Engineer: The target is a bacterial multi-ubiquitin domain-containing protein: MKDKPTELRPSVAFTIDGRDYETRERRQPAADLLRLAGVDPALYDLGELRGQRPEPARYADDDVVQIHPGARFVTIRQNADVA

The starting design is a 63-residue minibinder: SAEKELEAILAAIGKVPIEEAIELHQRATQIDPNLTKSGRATKRAARTYDQIRYIFKRRLKAQ

Predicted starting complex, target first:
């Protein structure tokens, strides 16, 4: 990485359940995103709304999620939610 | 009661602007963990929460 004045690495903007968030860490465990959204990873899974797909992509809690600008995440209650 | 609050949220979440729907959904989610934590989730409260989530997800996908 080049030595430049970028200690303020640009944040990536994303949403979880429609709420806006920013992070400088673009690779995070799905569980961390669930905790950020205020839900218990033991009770919820992280999903991602993907354009034309009818179902959210699902992540295991330990999966490392690549957070792209404008990514739209949702929380999915385990064993109860219907897409 | 929590059940009454969830029912009020269900009645509103399909009608309010999306920004308000986001807040209502977050409130419903906060209520749901409290019900699960107490071990006293009623069948009606759980169904109401599921309905709230269904409507809300459809609104998010429409954005």
């Amino acid at each position: 990485m080049k030595d430049k004045p970028t200690e303020l690495r640009p944040s990536v903007a994303f949403t979880i359940d429609g709420r806006d968030y920013e992070t400088r860490e673009r690779r995070q465990p799905a569980a961390d995103l669930l905790r950020l959204a205020g839900v218990d990873p033991a009770l919820y899974d992280l999903g991602e709304l993907r354009g034309q797909r009818p179902e959210p992509a699902r992540y295991a809690d330990d999966d490392v999620v690549q957070i792209h600008p404008g990514a739209r995440f949702v929380t999915i209650r385990q064993n109860a939610d219907v897409a | 009661s929590a059940e009454k609050e969830l029912e009020a949220i269900l009645a509103a979440i399909g009608k309010v602007p999306i920004e308000e729907a986001i807040e209502l959904h977050q409130r419903a989610t906060q209520i749901d963990p409290n019900l699960t934590k107490s071990g006293r989730a009623t069948k009606r409260a759980a169904r109401t929460y599921d309905q709230i989530r269904y409507i809300f997800k459809r609104r998010l996908k429409a954005q």

How does it sit?

Analyst: All structures and outcomes here are computed, not measured. On binder helix 2, Ile22, Glu23, His25 and Gln26 cover target Asp17, Gly18 and Arg19, while Asp32 engages target Tyr44 and Arg77. On helix 3, Tyr49 meets that same pair, Arg53 hydrogen-bonds to target Thr75, Phe56 and Leu60 rest against target Asp17, and Lys61 reaches target Leu49.

Engineer: Taking that design as the incumbent, what does T29M do?

Analyst: The mutant comes out far behind in the prediction. Binder Thr29, on helix 2, only grazes target Val39 and Tyr44. Methionine may be too long for that space, but the mutant has no reliable pose to confirm it.

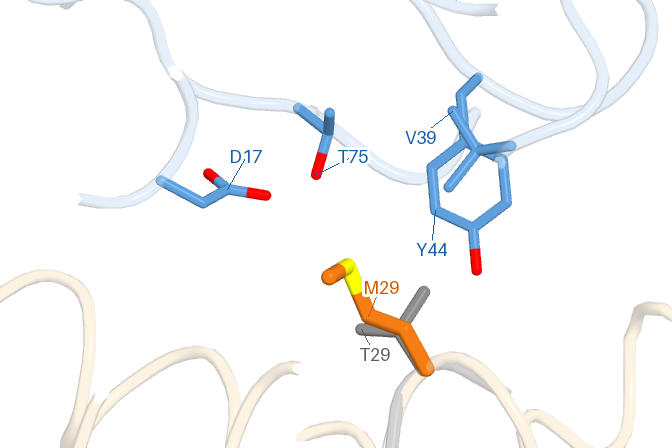
T29M overlaid on the incumbent's pose near target Val39 and Tyr44, with the old side chain gray, the new one orange and target residues blue. Throughout, dashed lines are the polar contacts of just the one model drawn; the text counts only contacts that most of the models share.

Engineer: What about T29N with Y49W?

Analyst: Together they are predicted to impair binding severely. Binder Tyr49 hydrogen-bonds to target Tyr44 and lies against Arg77. Tryptophan is bulkier and lacks that hydroxyl, while asparagine at 29 suits a helix poorly. Either could matter, and the new contacts are uncertain.

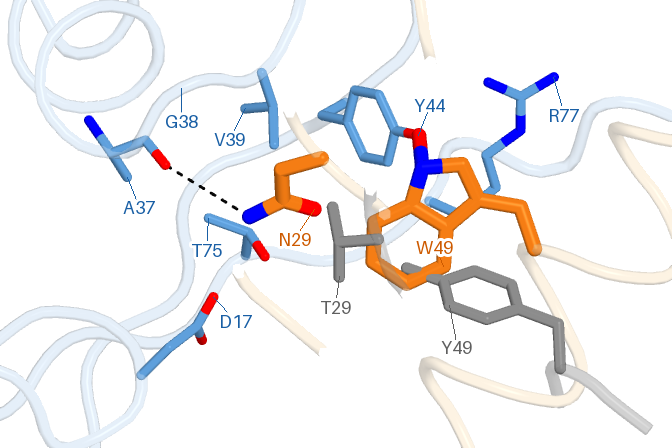
T29N and Y49W, with target Val39, Tyr44 and Arg77.

Engineer: And D50F with F56R?

Analyst: This mutant falls far behind in the prediction, with no dependable placement. On helix 3, Asp50 brushes target Arg77 and Ala80, and Phe56 covers target Asp17. Losing a negative charge near arginine could hurt, as could trading a flat ring for a flexible, charged chain.

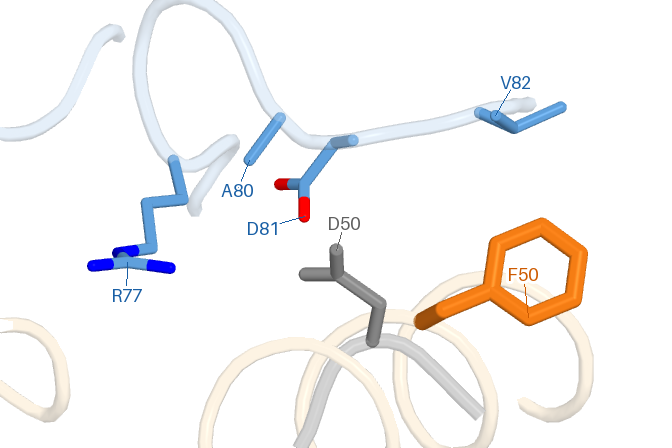
D50F overlaid on the incumbent's pose, near target Arg77 and Ala80.

Engineer: How does L60A fare?

Analyst: It is predicted to impair binding greatly. Binder Leu60 sits against target Asp17 and makes a backbone hydrogen bond to target Arg72. Alanine could still offer that backbone, so lost side-chain packing is the likelier cause, though the new pose is unresolved.

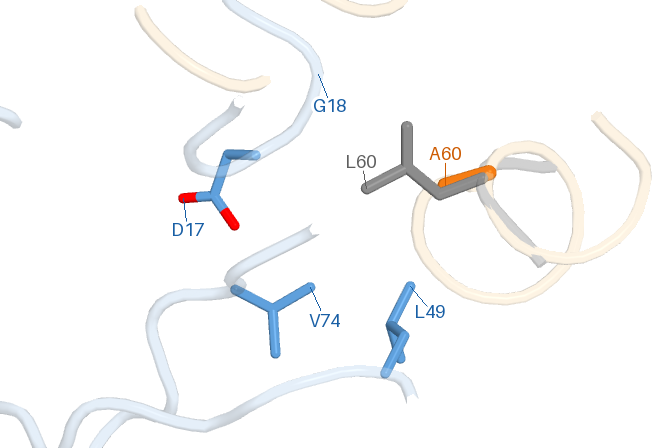
L60A overlaid on the incumbent's pose, near target Asp17, Gly18, Leu49 and Val74.

Engineer: What happens with E23N and Q26F?

Analyst: The prediction puts the pair far behind, without a trustworthy pose. Both original helix 2 residues hold target Arg19, Glu23 by a salt bridge and Gln26 by a hydrogen bond and packing. Removing the charge from one and the amide from the other probably leaves that arginine poorly partnered.

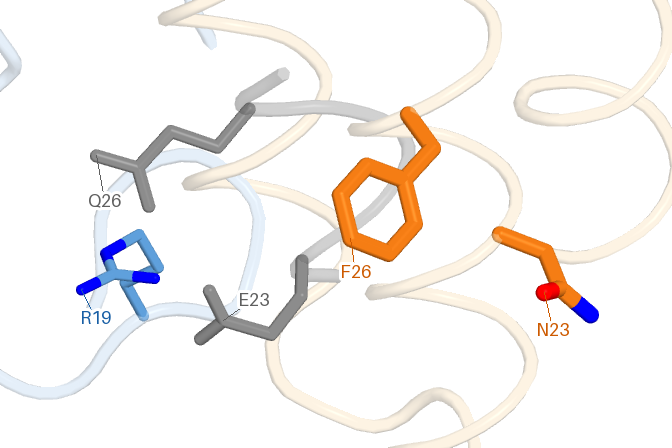
E23N and Q26F overlaid on the incumbent's pose, beside target Arg19.

Engineer: And D32F with K57E?

Analyst: They are predicted to impair binding sharply. Binder Asp32 hydrogen-bonds to target Tyr44 and forms a salt bridge with Arg77, and phenylalanine can do neither. K57E also reverses a helix 3 charge that skims target Thr75 and Ile76. The pose is uncertain, and the effects cannot be separated.

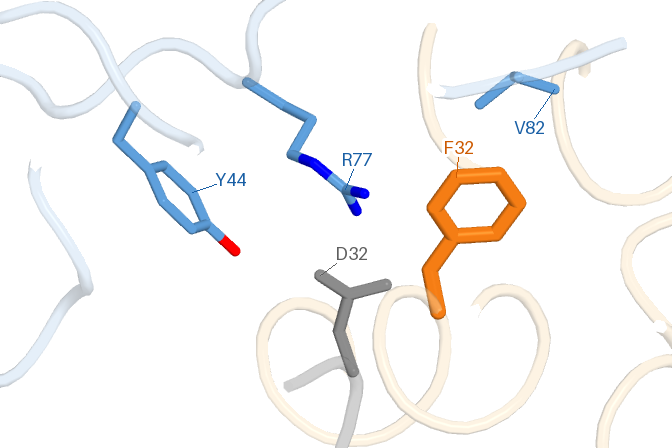
D32F, with target Tyr44, Arg77 and Val82.

Engineer: What of R53K with F56N?

Analyst: That mutant lands far behind in the prediction, with no clear docking. Binder Arg53 hydrogen-bonds to the backbone and side chain of target Thr75, which lysine may struggle to reproduce. Asparagine at 56 also removes the ring lying against target Asp17, so the loss does not establish a need for Arg53.

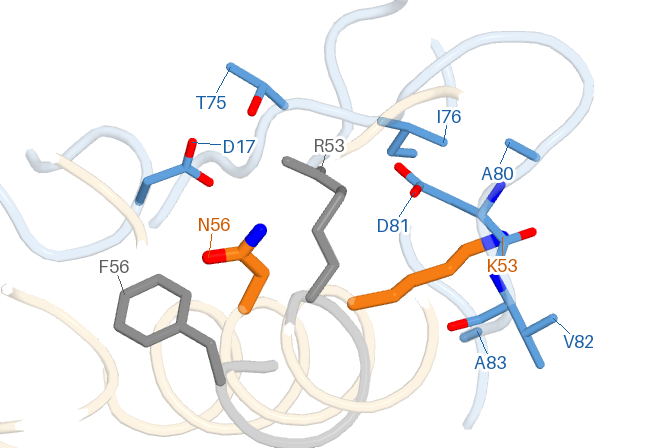
R53K and F56N overlaid on the incumbent's pose, near target Asp17, Thr75 and Ile76.

Engineer: How about T29V with L60R?

Analyst: A large impairment of binding is predicted, and the placement is unreliable. Valine keeps roughly the size of binder Thr29 but drops its hydroxyl. Arginine puts a charge where Leu60 offers target Asp17 a nonpolar surface, which may disturb packing despite the acid nearby.

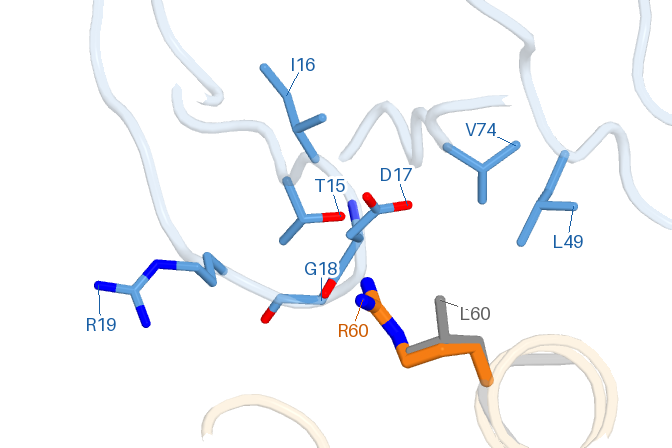
L60R overlaid on the incumbent's pose, near target Asp17, Gly18 and Arg19.

Engineer: And D50P with L60K?

Analyst: These come out far behind in the prediction. Proline at 50 may distort helix 3 near target Arg77, while lysine replaces the branched leucine against target Asp17. With no settled pose, both explanations remain inferences.

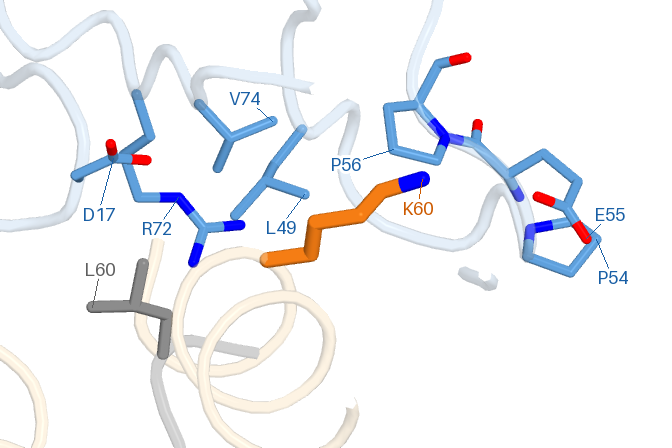
L60K overlaid on the incumbent's pose, near target Asp17, Leu49, Arg72 and Val74.

Engineer: What does P33H do?

Analyst: It is predicted to improve binding greatly, and this mutant becomes the incumbent. Binder Pro33, on helix 2, has no lasting target contact. Histidine lies against target loop residues Val39 and Asp40 and hydrogen-bonds to the Asp40 backbone. Nearby, binder Thr36 now meets target Leu43 and hydrogen-bonds to Arg77, and binder Lys37 forms a salt bridge with Asp40.

Engaging this loop apparently outweighs the hydrogen bonds that binder Tyr49 and Arg53 lose to target Tyr44 and Thr75. Removing proline may also let the local backbone settle more favorably.

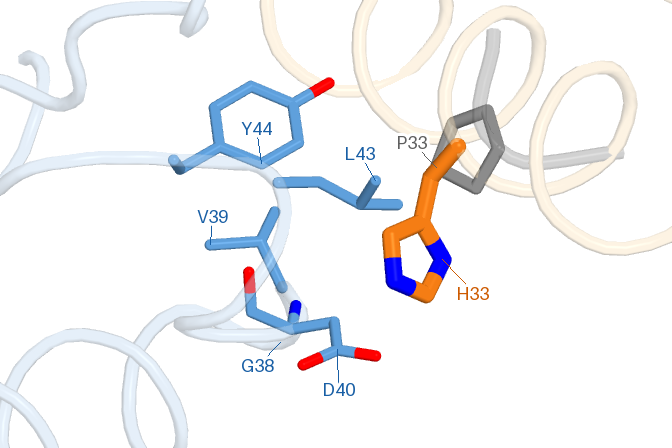
P33H, with target Val39, Asp40, Leu43 and Tyr44.

Engineer: With His33 carried forward, how does D32L fare?

Analyst: It drops far behind in the prediction and has no reliable pose. Leucine resembles aspartate in shape but cannot keep the hydrogen bond to target Tyr44 or the salt bridge with Arg77. As a single change, it points to the carboxylate of binder Asp32 as important.

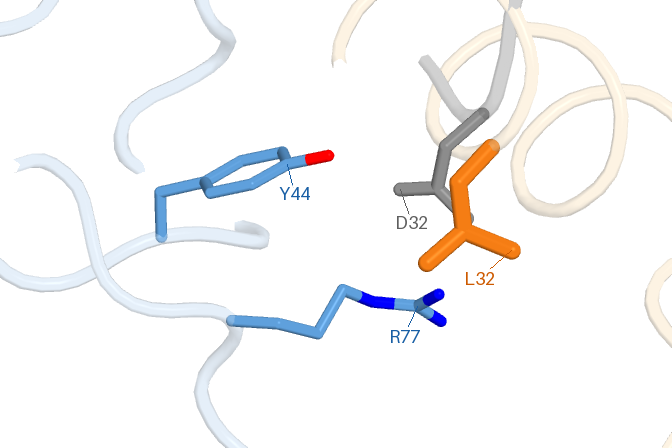
D32L, with target Tyr44 and Arg77.

Engineer: And F56H?

Analyst: This change is predicted to impair binding heavily. Histidine trades phenylalanine's packing against target Asp17 for a hydrogen bond to its backbone. Elsewhere, binder Ile22 loses contact with target Arg19, and target Arg77 loses packing from binder Asp32 and its hydrogen bond from Thr36. The larger, nonpolar ring may help seat the whole interface.

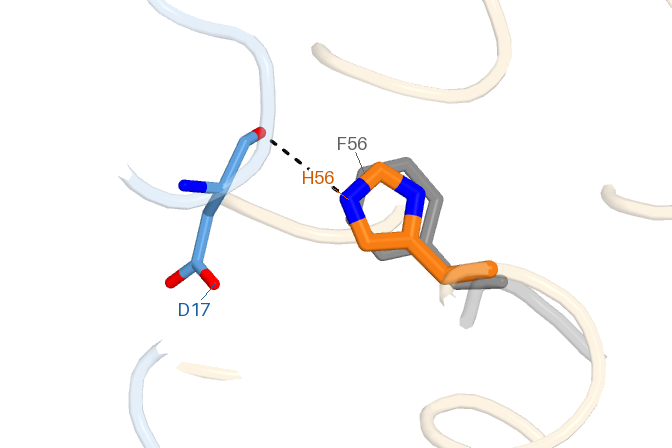
F56H, with target Asp17.

Engineer: What about K61R?

Analyst: It comes out about level in the prediction, so the incumbent stays. Near the end of helix 3, arginine keeps lysine's contact with target Leu49 but loses the hydrogen bond to the target Pro54 backbone. That bond seems to contribute little.

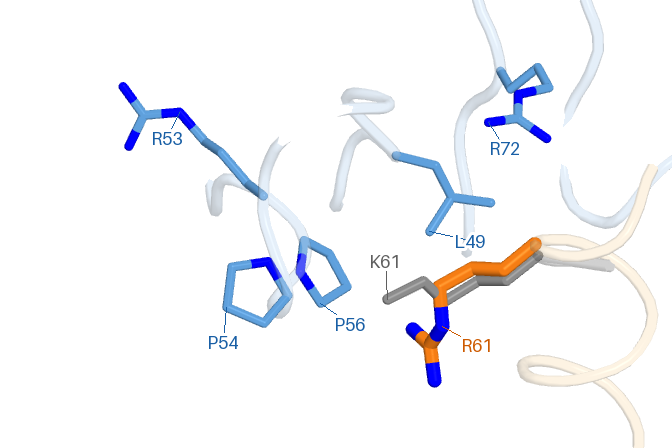
K61R, with target Leu49 and Pro54.

Engineer: How does F56Y compare?

Analyst: The mutant comes out behind in the prediction. Tyrosine still rests on target Asp17 and adds a hydrogen bond to its backbone, while binder Thr36 gains packing against target Arg77. These contacts do not explain the setback, though partly burying a hydroxyl may cost more than the bond returns.

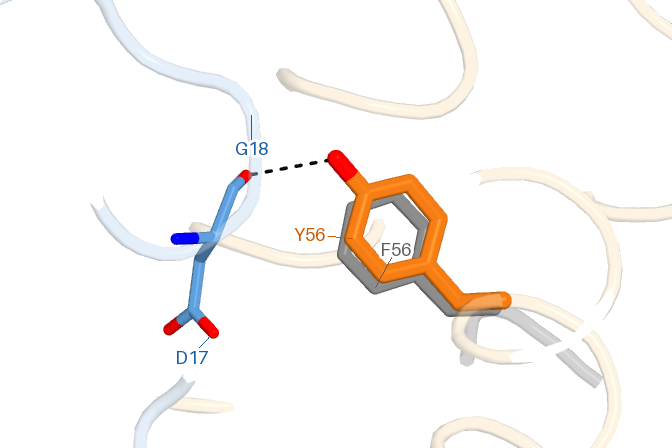
F56Y, with target Asp17 and Gly18.

Engineer: And H33M with K57I?

Analyst: The pair comes out ahead in the prediction and becomes the incumbent. Binder Met33 gives up the hydrogen bond to target Asp40 but spreads across Val39, Asp40 and Tyr44, and its backbone hydrogen-bonds to Tyr44. Binder Ile57 keeps lysine's contact with target Val74 while losing the bond to the Thr75 backbone, and binder Arg53 gains contact with target Ile76.

Nonpolar side chains plausibly suit these valine and tyrosine surfaces, but neither change can take the credit alone.

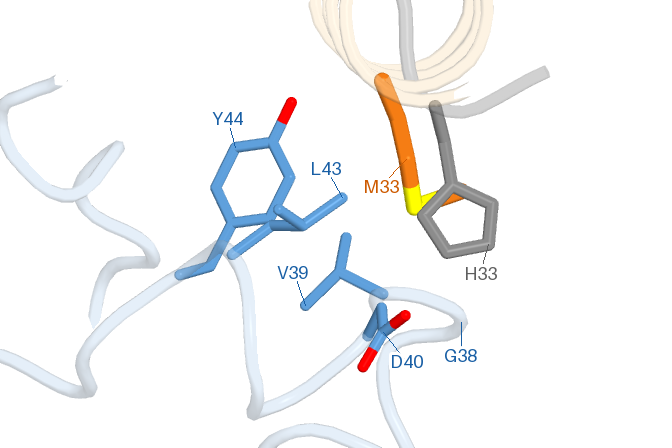
H33M, with target Val39, Asp40 and Tyr44.

Engineer: On that background, what do R53S and K61A do?

Analyst: They are predicted to improve binding, and both are kept. Binder Arg53 leans on target Ile76, whereas serine only skims Thr75. Binder Ala61 retains contact with target Leu49 but loses lysine's hydrogen bonds to the backbones of target Arg53 and Pro54.

Elsewhere, binder Tyr49, Ile57 and Leu60 gain packing against target Tyr44, Pro56 and Gly18, respectively, though Leu60 leaves target Leu49. Trimming two long, positive side chains may let helix 3 fit better, but their separate effects are unknown.

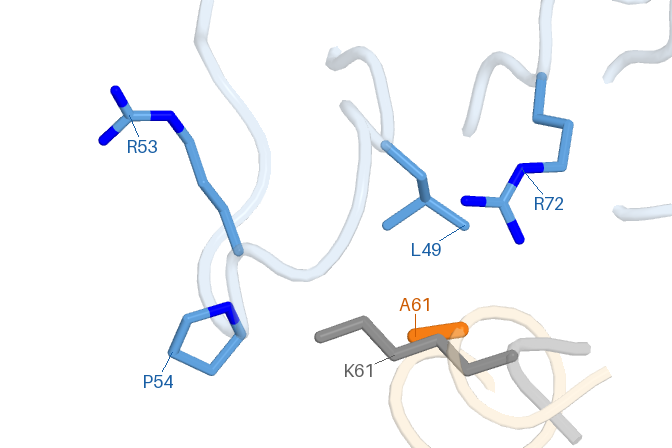
K61A, with target Leu49, Arg53 and Pro54.

Engineer: Which design ranks highest overall?

Analyst: The one carrying P33M, R53S, K57I and K61A, which is far ahead of the start in the prediction and has a confidently modelled interface: SAEKELEAILAAIGKVPIEEAIELHQRATQIDMNLTKSGRATKRAARTYDQISYIFIRRLAAQ

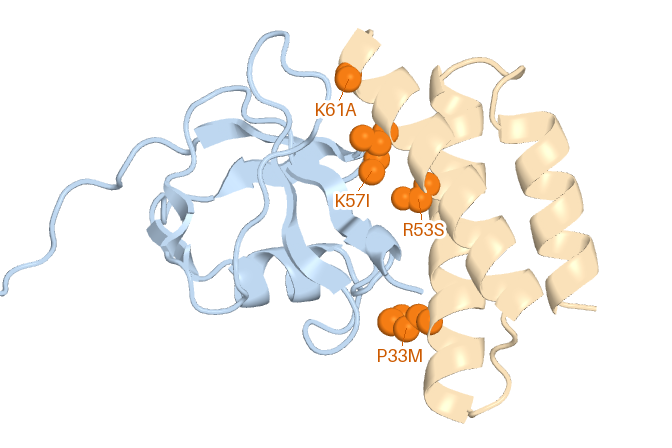
The whole final complex, with the target pale blue, the binder pale orange and side chains that differ from the start as orange spheres.

Engineer: What does this target want from a binder?

Analyst: The predictions favor a side chain at binder position 33 that covers the target's Val39 and Asp40 loop, as histidine or methionine does and proline does not. Beside it, they favor aspartate at 32 for target Tyr44 and Arg77. Against target Asp17, they prefer the nonpolar packing of Phe56 and Leu60, so an acidic target residue need not call for a positive partner.

With evidence only from paired changes, they also favor keeping Glu23 and Gln26 for target Arg19, Tyr49 and Asp50 for target Arg77, isoleucine at 57 against target Val74, and small residues at 53 and 61.

They argue against methionine at 29, nonpolar replacements at 32, more polar rings at 56 and shortening Leu60. In these models, an added hydrogen bond is no guarantee of progress, and several can be given up when packing extends across the target.